# Side-chain replacements in a minibinder for a phage small terminase subunit

Target, a phage small terminase subunit from Pseudomonadota: MVYVQAKEAARQGGALSRHANGYEMMLLKIEEDSRRLKRVQSQEKKAEVKREVLPHYSPWVAGVLQTGMGAQDDVIMHVMVWRIDAGDYNGAIDIAEYALKHGLVMPSRYARQTACAVAEEIADSALKAYDAKQPVNLSILTRLMSLIEDHDMPDEVRAKLHKVMGYGLRDNEQPELALNQLNRAFQLHERVGVKKDIERLERELKKAENG

Starting binder, 94 residues: QVVLSEEEQEADATFALGSLLFFLSEGDFKKAREYVESYKKNGDPNVAKVIEDALSLAEKGASEEELDKLVEKYKGYKALKKFEPFFKKIIANQ

Predicted structure:
């Protein structure tokens, strides 16, 4: 046991050394792209910039997800957040699965733990898109909910996920399941802003029963 | 230089090709070459050949046919086949 663990640690450390130059050069490019983003005030334009630069990082991300041994990797963690901002939720969750499996932490500029950061960023992005009349992707939210199920985070964050899931279920003609989700959101955080939506849905369900 | 197992060579090729493709996607052939030369100093000689040949093809503006031949030459490296679409995009943009 100890010998095998020591051999694995030495092998992982050796791989990091062999690739350290390329990794550090990518981190410098992350810093450059971050500075470019800070100079852009429009959130819509920021998303366009992220969509422009993200494909360049994809081969590195693919390599890490396929063969990585769980070393902290701030390149993929930045890419994870930028993928969410760019609307690529599946690509972000691909990274989040690896990150949570191996215990990777958010880059130092982020205060939140990884599961909380992923959950909140996707919930906020999906709610914003929904307010802009974009549909809710239930399969993405189900995938995310399953991934973070056993992770601790503030009730307010989980409430936002239940809120957007509820809206998606309502729009998918599943009003009873939608009500369950919206009630759970309200239970977790009364101020999440679903009380009127719950009341409206309850009235619609009563009408369907009587009609 | 190190001598890696077959499994370790596959992992190394994956990371090395990922790094190489990042610089090529940036259009930065100077940094791509710097990375490959850096890998050669500390890396496995078999993996070094794979990434050197891949970079050399990109530097000369190779055809998709030449890329297909490279993938066949190194078919023991699953990573090269997996990353072939990224190389084809780079060739198409040259």

The site lay mainly on two helical stretches of the target, one around Arg18 to Lys29 and the other from Pro55 to Thr67. The binder faced them with its helices 1, 2 and 5. All structures here were computed, as was every verdict on whether a replacement strengthened, weakened or maintained binding; nothing was measured. Each mutant was built on and compared with the reference, the best design up to that point.

## The surface around target Pro59 and Thr67

The first mutant combined Phe15→Pro and Phe86→Tyr. In helix 1, binder Phe15 had packed against target His19, Trp60, Val64 and Thr67, while Phe86 in helix 5 rested on Ser58 and Pro59. The mutant was far less likely to bind, by the model, and had no reliable placement on the target. Proline removes a broad nonpolar surface and lacks the backbone NH that a helix needs, making it the likelier culprit, although the tyrosine could have contributed.

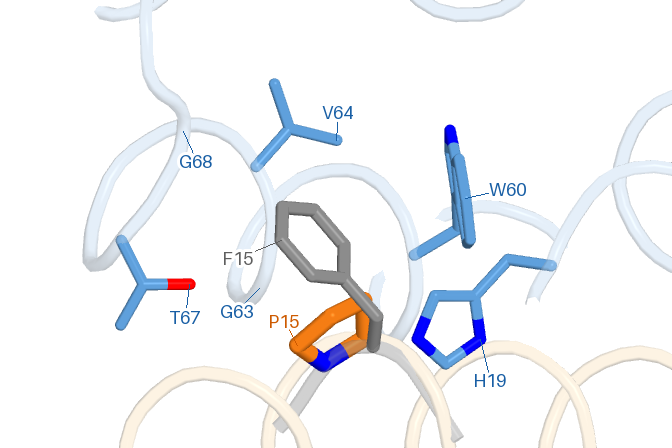
Phe15→Pro, with the old side chain in gray, the new one in orange and target residues, including His19, Trp60, Val64 and Thr67, in blue. The close-ups each come from a single predicted structure, whose polar contacts are dashed; the description keeps to bonds found in a majority of the models.

Thr14→Gln came together with Tyr35→Ser. Binder Thr14 had lain against target Gly63 and Thr67, and Tyr35 in helix 2 had hydrogen-bonded to His19 and covered Gly22. This pair underperformed by a wide margin in silico, with the binder in a different pose. There Gln14 touched target Gly68 and hydrogen-bonded to Tyr98 and the backbone of Met69 and Gly70, while Ser35 made no lasting contact. Serine was probably too short to do the tyrosine's job, and the new hydrogen bonds evidently did not compensate for the changed fit.

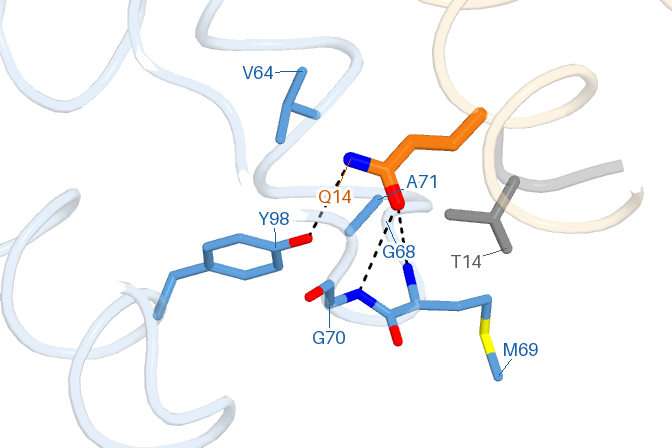
Thr14→Gln near target Gly68, Met69, Gly70 and Tyr98.

Phe83→Ile changed a single helix 5 residue that had packed on target Pro59. It was predicted to be very harmful, and the model could not settle on a complex. Aromatic faces stack well against proline rings, and a shorter, branched isoleucine probably could not reproduce that fit despite being hydrophobic.

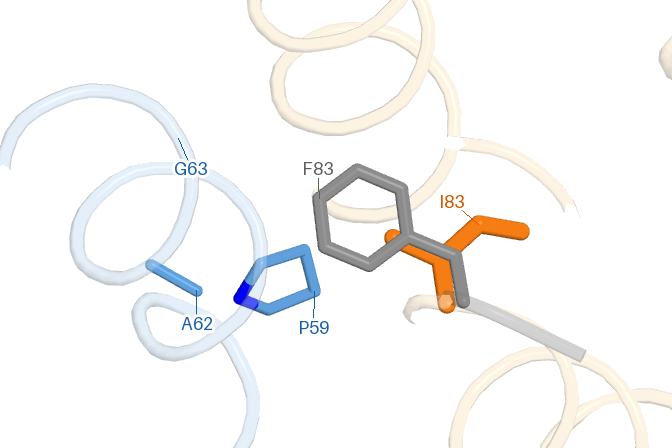
Phe83→Ile beside target Pro59, Ala62 and Gly63.

## Along binder helix 1

Asp12→Ile was paired with Leu21→Val. Binder Asp12 had formed a salt bridge with target Arg18 and a hydrogen bond with His19, and Leu21 had touched Pro59. The replacements were expected to reduce affinity greatly, and no dependable pose emerged. Isoleucine can make neither polar interaction, and valine has less reach than leucine, so either could have been responsible.

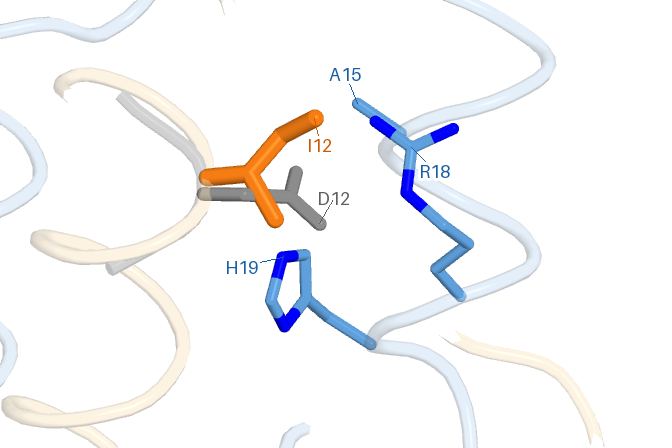
Asp12→Ile with target Ala15, Arg18 and His19.

Leu21→Asp and Phe22→Met altered the same Pro59 contact along with its neighbor, a binder phenylalanine that had nestled among target Met26, Lys29, His56 and Tyr57. In silico, the mutant fell far below the reference, its position on the target uncertain. Burying a carboxylate against proline is costly, and flexible methionine may have filled the ring's space poorly. Both replacements at position 21 had given up leucine's nonpolar bulk, though neither was tested alone.

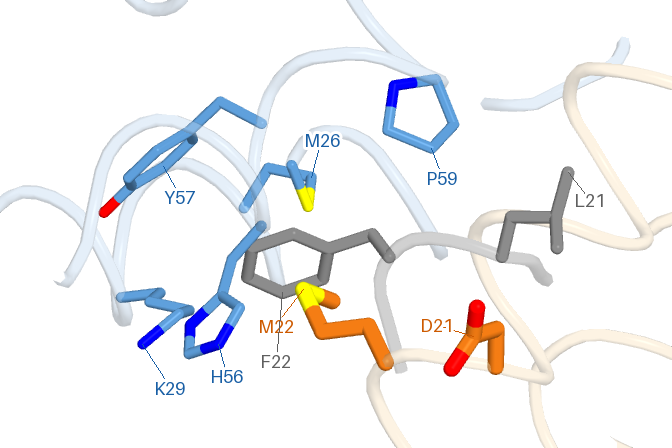
Leu21→Asp and Phe22→Met facing target Met26, Lys29, His56, Tyr57 and Pro59.

Glu8→Ala trimmed a binder residue that had no persistent contact with the target. The model rated this mutant less likely to bind. Alanine made no steady contact either, so the contacts did not explain the loss.

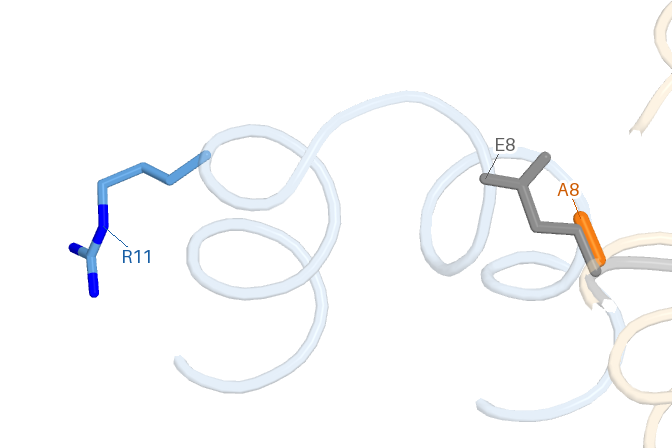
Glu8→Ala and target Arg11.

Glu26→Lys reversed the charge of a binder residue that had packed against target Lys29 and His56, forming a salt bridge with the former and a hydrogen bond with the latter. A large drop in affinity was predicted, with no trustworthy bound arrangement. Repulsion between the new lysine and target Lys29 was a plausible cause.

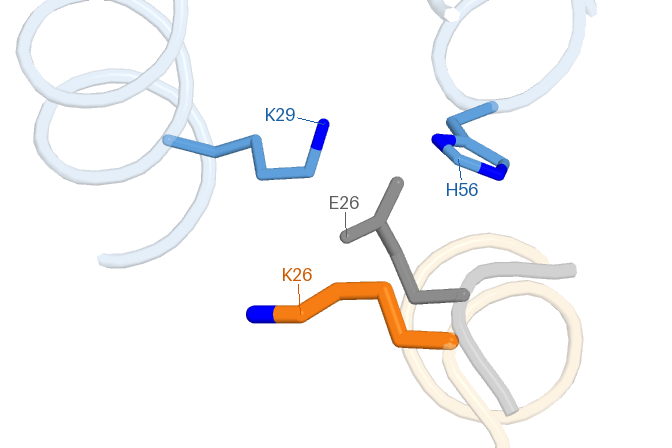
Glu26→Lys next to target Lys29 and His56.

Another mutant carried Leu4→Arg and Phe23→Pro. Binder Leu4, in the loop before helix 1, had leaned on target Arg18, and Phe23 had covered Gly22 and Met25. It underperformed severely in silico and could not be placed with confidence. The arginine brought positive charge toward Arg18, while the proline removed a packing ring and may have distorted the helix. Their effects could not be separated.

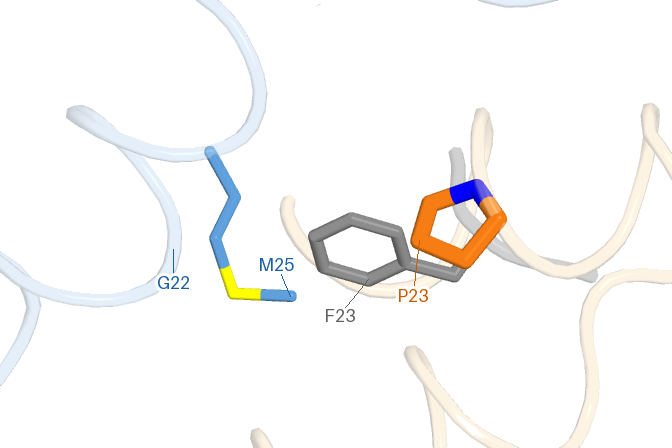
Phe23→Pro opposite target Gly22 and Met25.

Phe23→Tyr and Ser25→Lys came next. The first added a hydroxyl to the ring over target Gly22 and Met25; the second replaced a serine that had touched target His56 and shared a backbone hydrogen bond with it. Together they were predicted to be strongly harmful, leaving the pose unresolved. The hydroxyl may have lacked room or a partner, or lysine's charge may have been unwelcome near target His56 and Lys29.

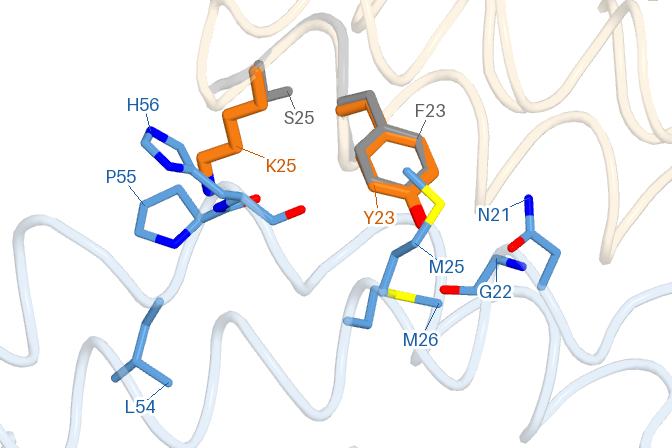
Phe23→Tyr and Ser25→Lys with target Gly22, Met25, Pro55 and His56.

Glu26→Gln returned to the glutamate that paired with target Lys29 and His56, keeping its shape but removing its charge. This mutant outperformed the starting design in silico and became the reference. Gln26 still packed against both residues, without the salt bridge or hydrogen bond, and binder Ser38 gained a hydrogen bond to target Asn21. The salt bridge was therefore dispensable in the model. A neutral amide may have been cheaper to shield from water than a carboxylate, while avoiding the repulsion suspected for lysine.

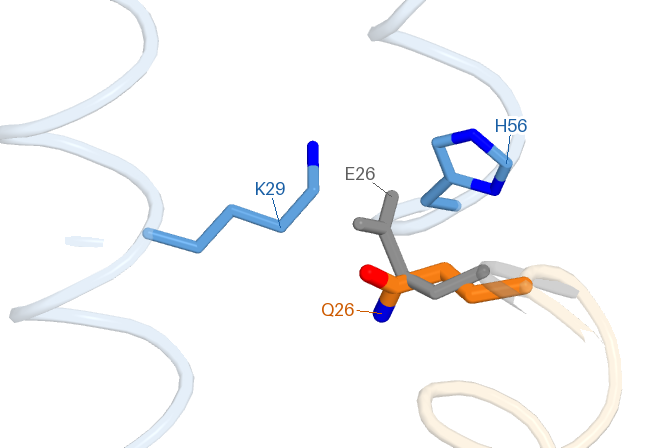
Glu26→Gln next to target Lys29 and His56.

## Helices 5 and 1 between target His56 and Gln66

Lys82→His was made on the reference that now carried Gln26. Binder Lys82, in helix 5, had rested against target Gln66. The replacement was predicted to be harmless but no real help, and it was not kept. Histidine packed on the same glutamine, suggesting that this contact did not require a lysine.

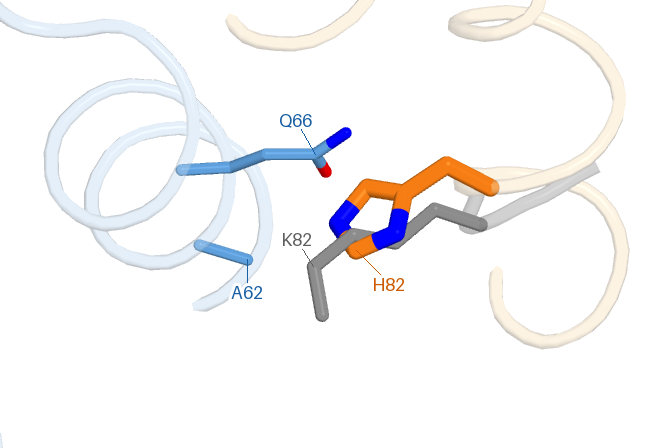
Lys82→His near target Ala62 and Gln66.

Ser25→Ile was combined with Phe83→Tyr. In the reference, binder Ser25 had packed on target His56, and Phe83 on Pro59. The pair was expected to enhance affinity, and both were carried into a new reference. Ile25 reached Pro59 as well as His56, while Tyr83 retained the ring contact with Pro59 and added hydrogen bonds to the backbone of target Pro59 and Gly63. Unlike the earlier lysine, isoleucine at position 25 offered nonpolar surface without charge; unlike the earlier isoleucine at position 83, tyrosine preserved the aromatic face. Either or both could have produced the gain.

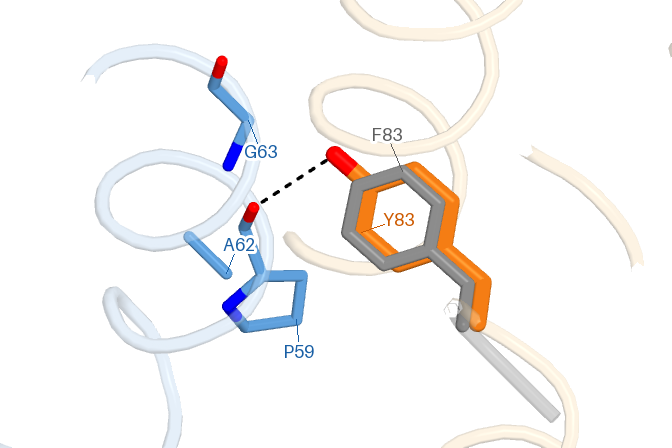
Phe83→Tyr beside target Pro59, Ala62 and Gly63.

Lys82→Phe and Phe86→Trp put two new rings on helix 5. By then binder Lys82 both touched and hydrogen-bonded to target Gln66, and Phe86 still lay on Ser58 and Pro59. The mutant was much less likely to bind, by the model, which found no convincing pose. Tryptophan may have been too large for the space, or the two rings may have crowded each other one helical turn apart. This mutant alone could not assign the blame.

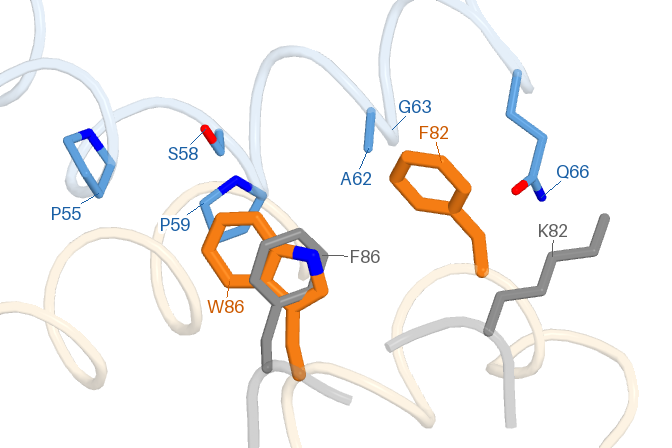
Lys82→Phe and Phe86→Trp along target Ser58, Pro59, Ala62 and Gln66.

## Contacts from target Met25 across to Thr67

Phe22→Ile and Phe23→Ser removed two adjacent rings from helix 1. Binder Phe22 had contacted target Met26, Lys29, His56 and Tyr57, and Phe23 had packed on Met25. Predicted affinity fell steeply, and the bound geometry became unreliable. The smaller side chains probably left gaps against the target's methionines and aromatic residues. As before, each phenylalanine was changed only alongside another residue.

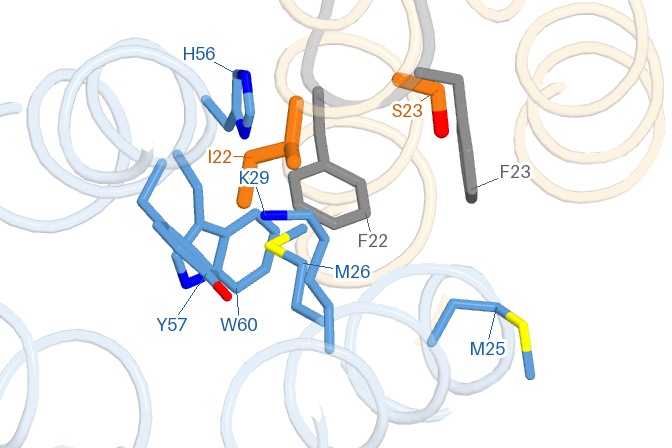
Phe22→Ile and Phe23→Ser facing target Met25, Met26, Lys29, His56 and Tyr57.

Ala11→Ser added a hydroxyl to a binder residue that had only grazed target Thr67. It was predicted to be very harmful, and no well-defined complex resulted. So faint a contact did not account for so large an effect. Serine's weaker preference for helices, or a hydroxyl without a partner, might have mattered.

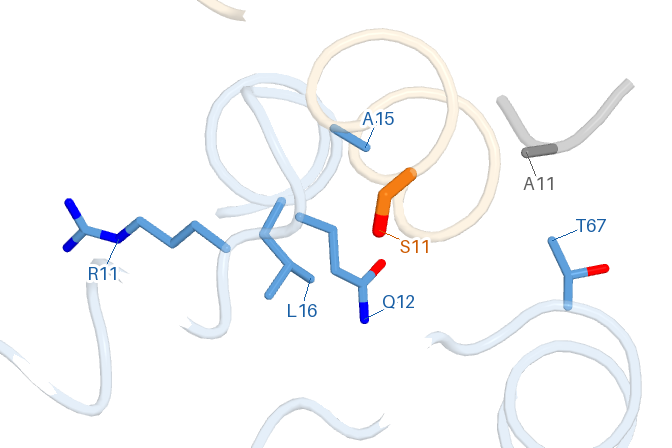
Ala11→Ser near target Gln12, Ala15, Leu16 and Thr67.

Thr14→Ile was tried with Lys82→Phe, this time leaving Phe86 in place. Binder Thr14 had packed on target Gly63 and Thr67, and Lys82 had touched and hydrogen-bonded to Gln66. The mutant outperformed the reference in silico and replaced it. Ile14 kept both of threonine's contacts, Phe82 lay across target Ala62 and Gln66, and binder Phe86 now reached Ala62 too. Isoleucine, unlike the earlier glutamine, preserved threonine's branched shape, and both replacements probably improved nonpolar packing, though their shares were unknown. Phe82 was evidently acceptable here, which pointed to Trp86, alone or combined with it, as the earlier problem.

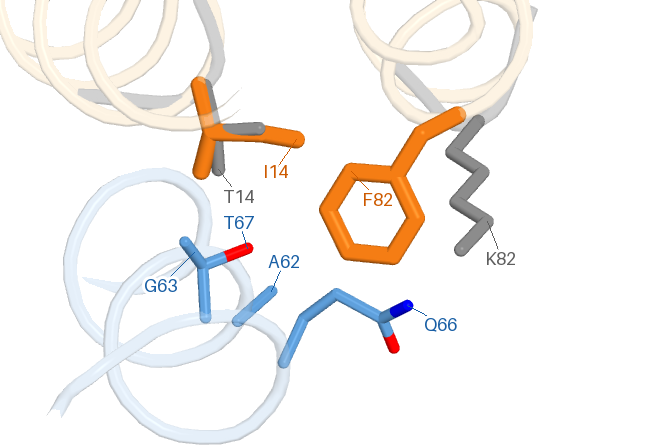
Thr14→Ile and Lys82→Phe with target Ala62, Gly63, Gln66 and Thr67.

Ala11→Thr, made on the reference containing Ile14 and Phe82, again altered the binder alanine that brushed target Thr67. It was expected to reduce affinity sharply and was discarded. The binder shifted, and Thr11 had no stable contact. Binder Leu4 lost its packing on target Arg18, Phe15 on Thr67, and Tyr39 on His19. Serine and threonine are both larger, more polar and less helix-favoring than alanine, so any of these properties could have disturbed how helix 1 sat.

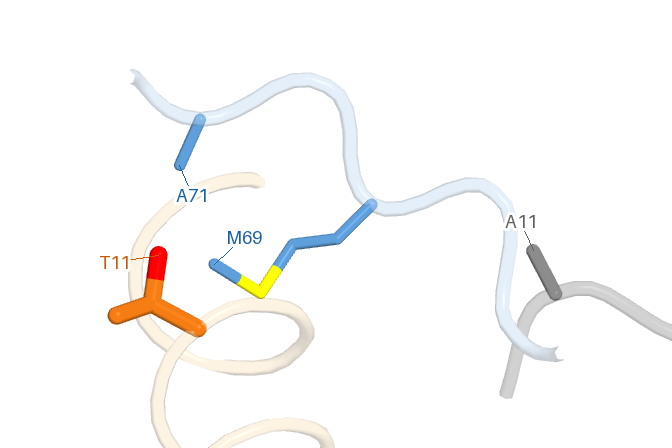
Ala11→Thr with target Met69 and Ala71.

## The interface as a whole

The best design carried Thr14→Ile, Ser25→Ile, Glu26→Gln, Lys82→Phe and Phe83→Tyr. It far outperformed the starting binder in silico, and its interface was modelled with confidence.

Its sequence: QVVLSEEEQEADAIFALGSLLFFLIQGDFKKAREYVESYKKNGDPNVAKVIEDALSLAEKGASEEELDKLVEKYKGYKALKFYEPFFKKIIANQ

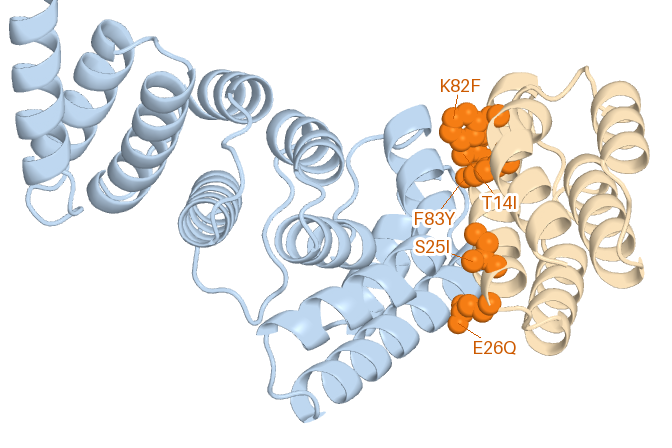
The final complex, with the target in pale blue, the binder in pale orange and side chains that differ from the start as orange spheres.

The predictions favored broad nonpolar coverage of this target. On helix 1, that meant Phe15 against target His19, Trp60, Val64 and Thr67, Phe22 among Met26, Lys29, His56 and Tyr57, and Phe23 on Met25. Target Pro59 was best surrounded by binder Leu21, Ile25, Phe86 and an aromatic ring at position 83, where tyrosine could also hydrogen-bond to the target's backbone. Binder Ile14 and Phe82 extended the coverage over target Ala62, Gly63, Gln66 and Thr67.

Near target Arg18 and His19, the favored designs kept the carboxylate of binder Asp12, the packing of Leu4 and Tyr39, and Tyr35 over nearby Gly22. Opposite target Lys29 and His56, neutral Gln26 was preferred to either charge tried. Most of the other positions were changed only in pairs, so their individual requirements remained inferences.

The predictions argued against prolines in helix 1, shrinking the interface's aromatic side chains, charges at binder positions 21 and 25, lysine at 26 and tryptophan at 86. They also favored leaving binder Glu8 and Ala11 as they were, even though these made little or no contact with the target.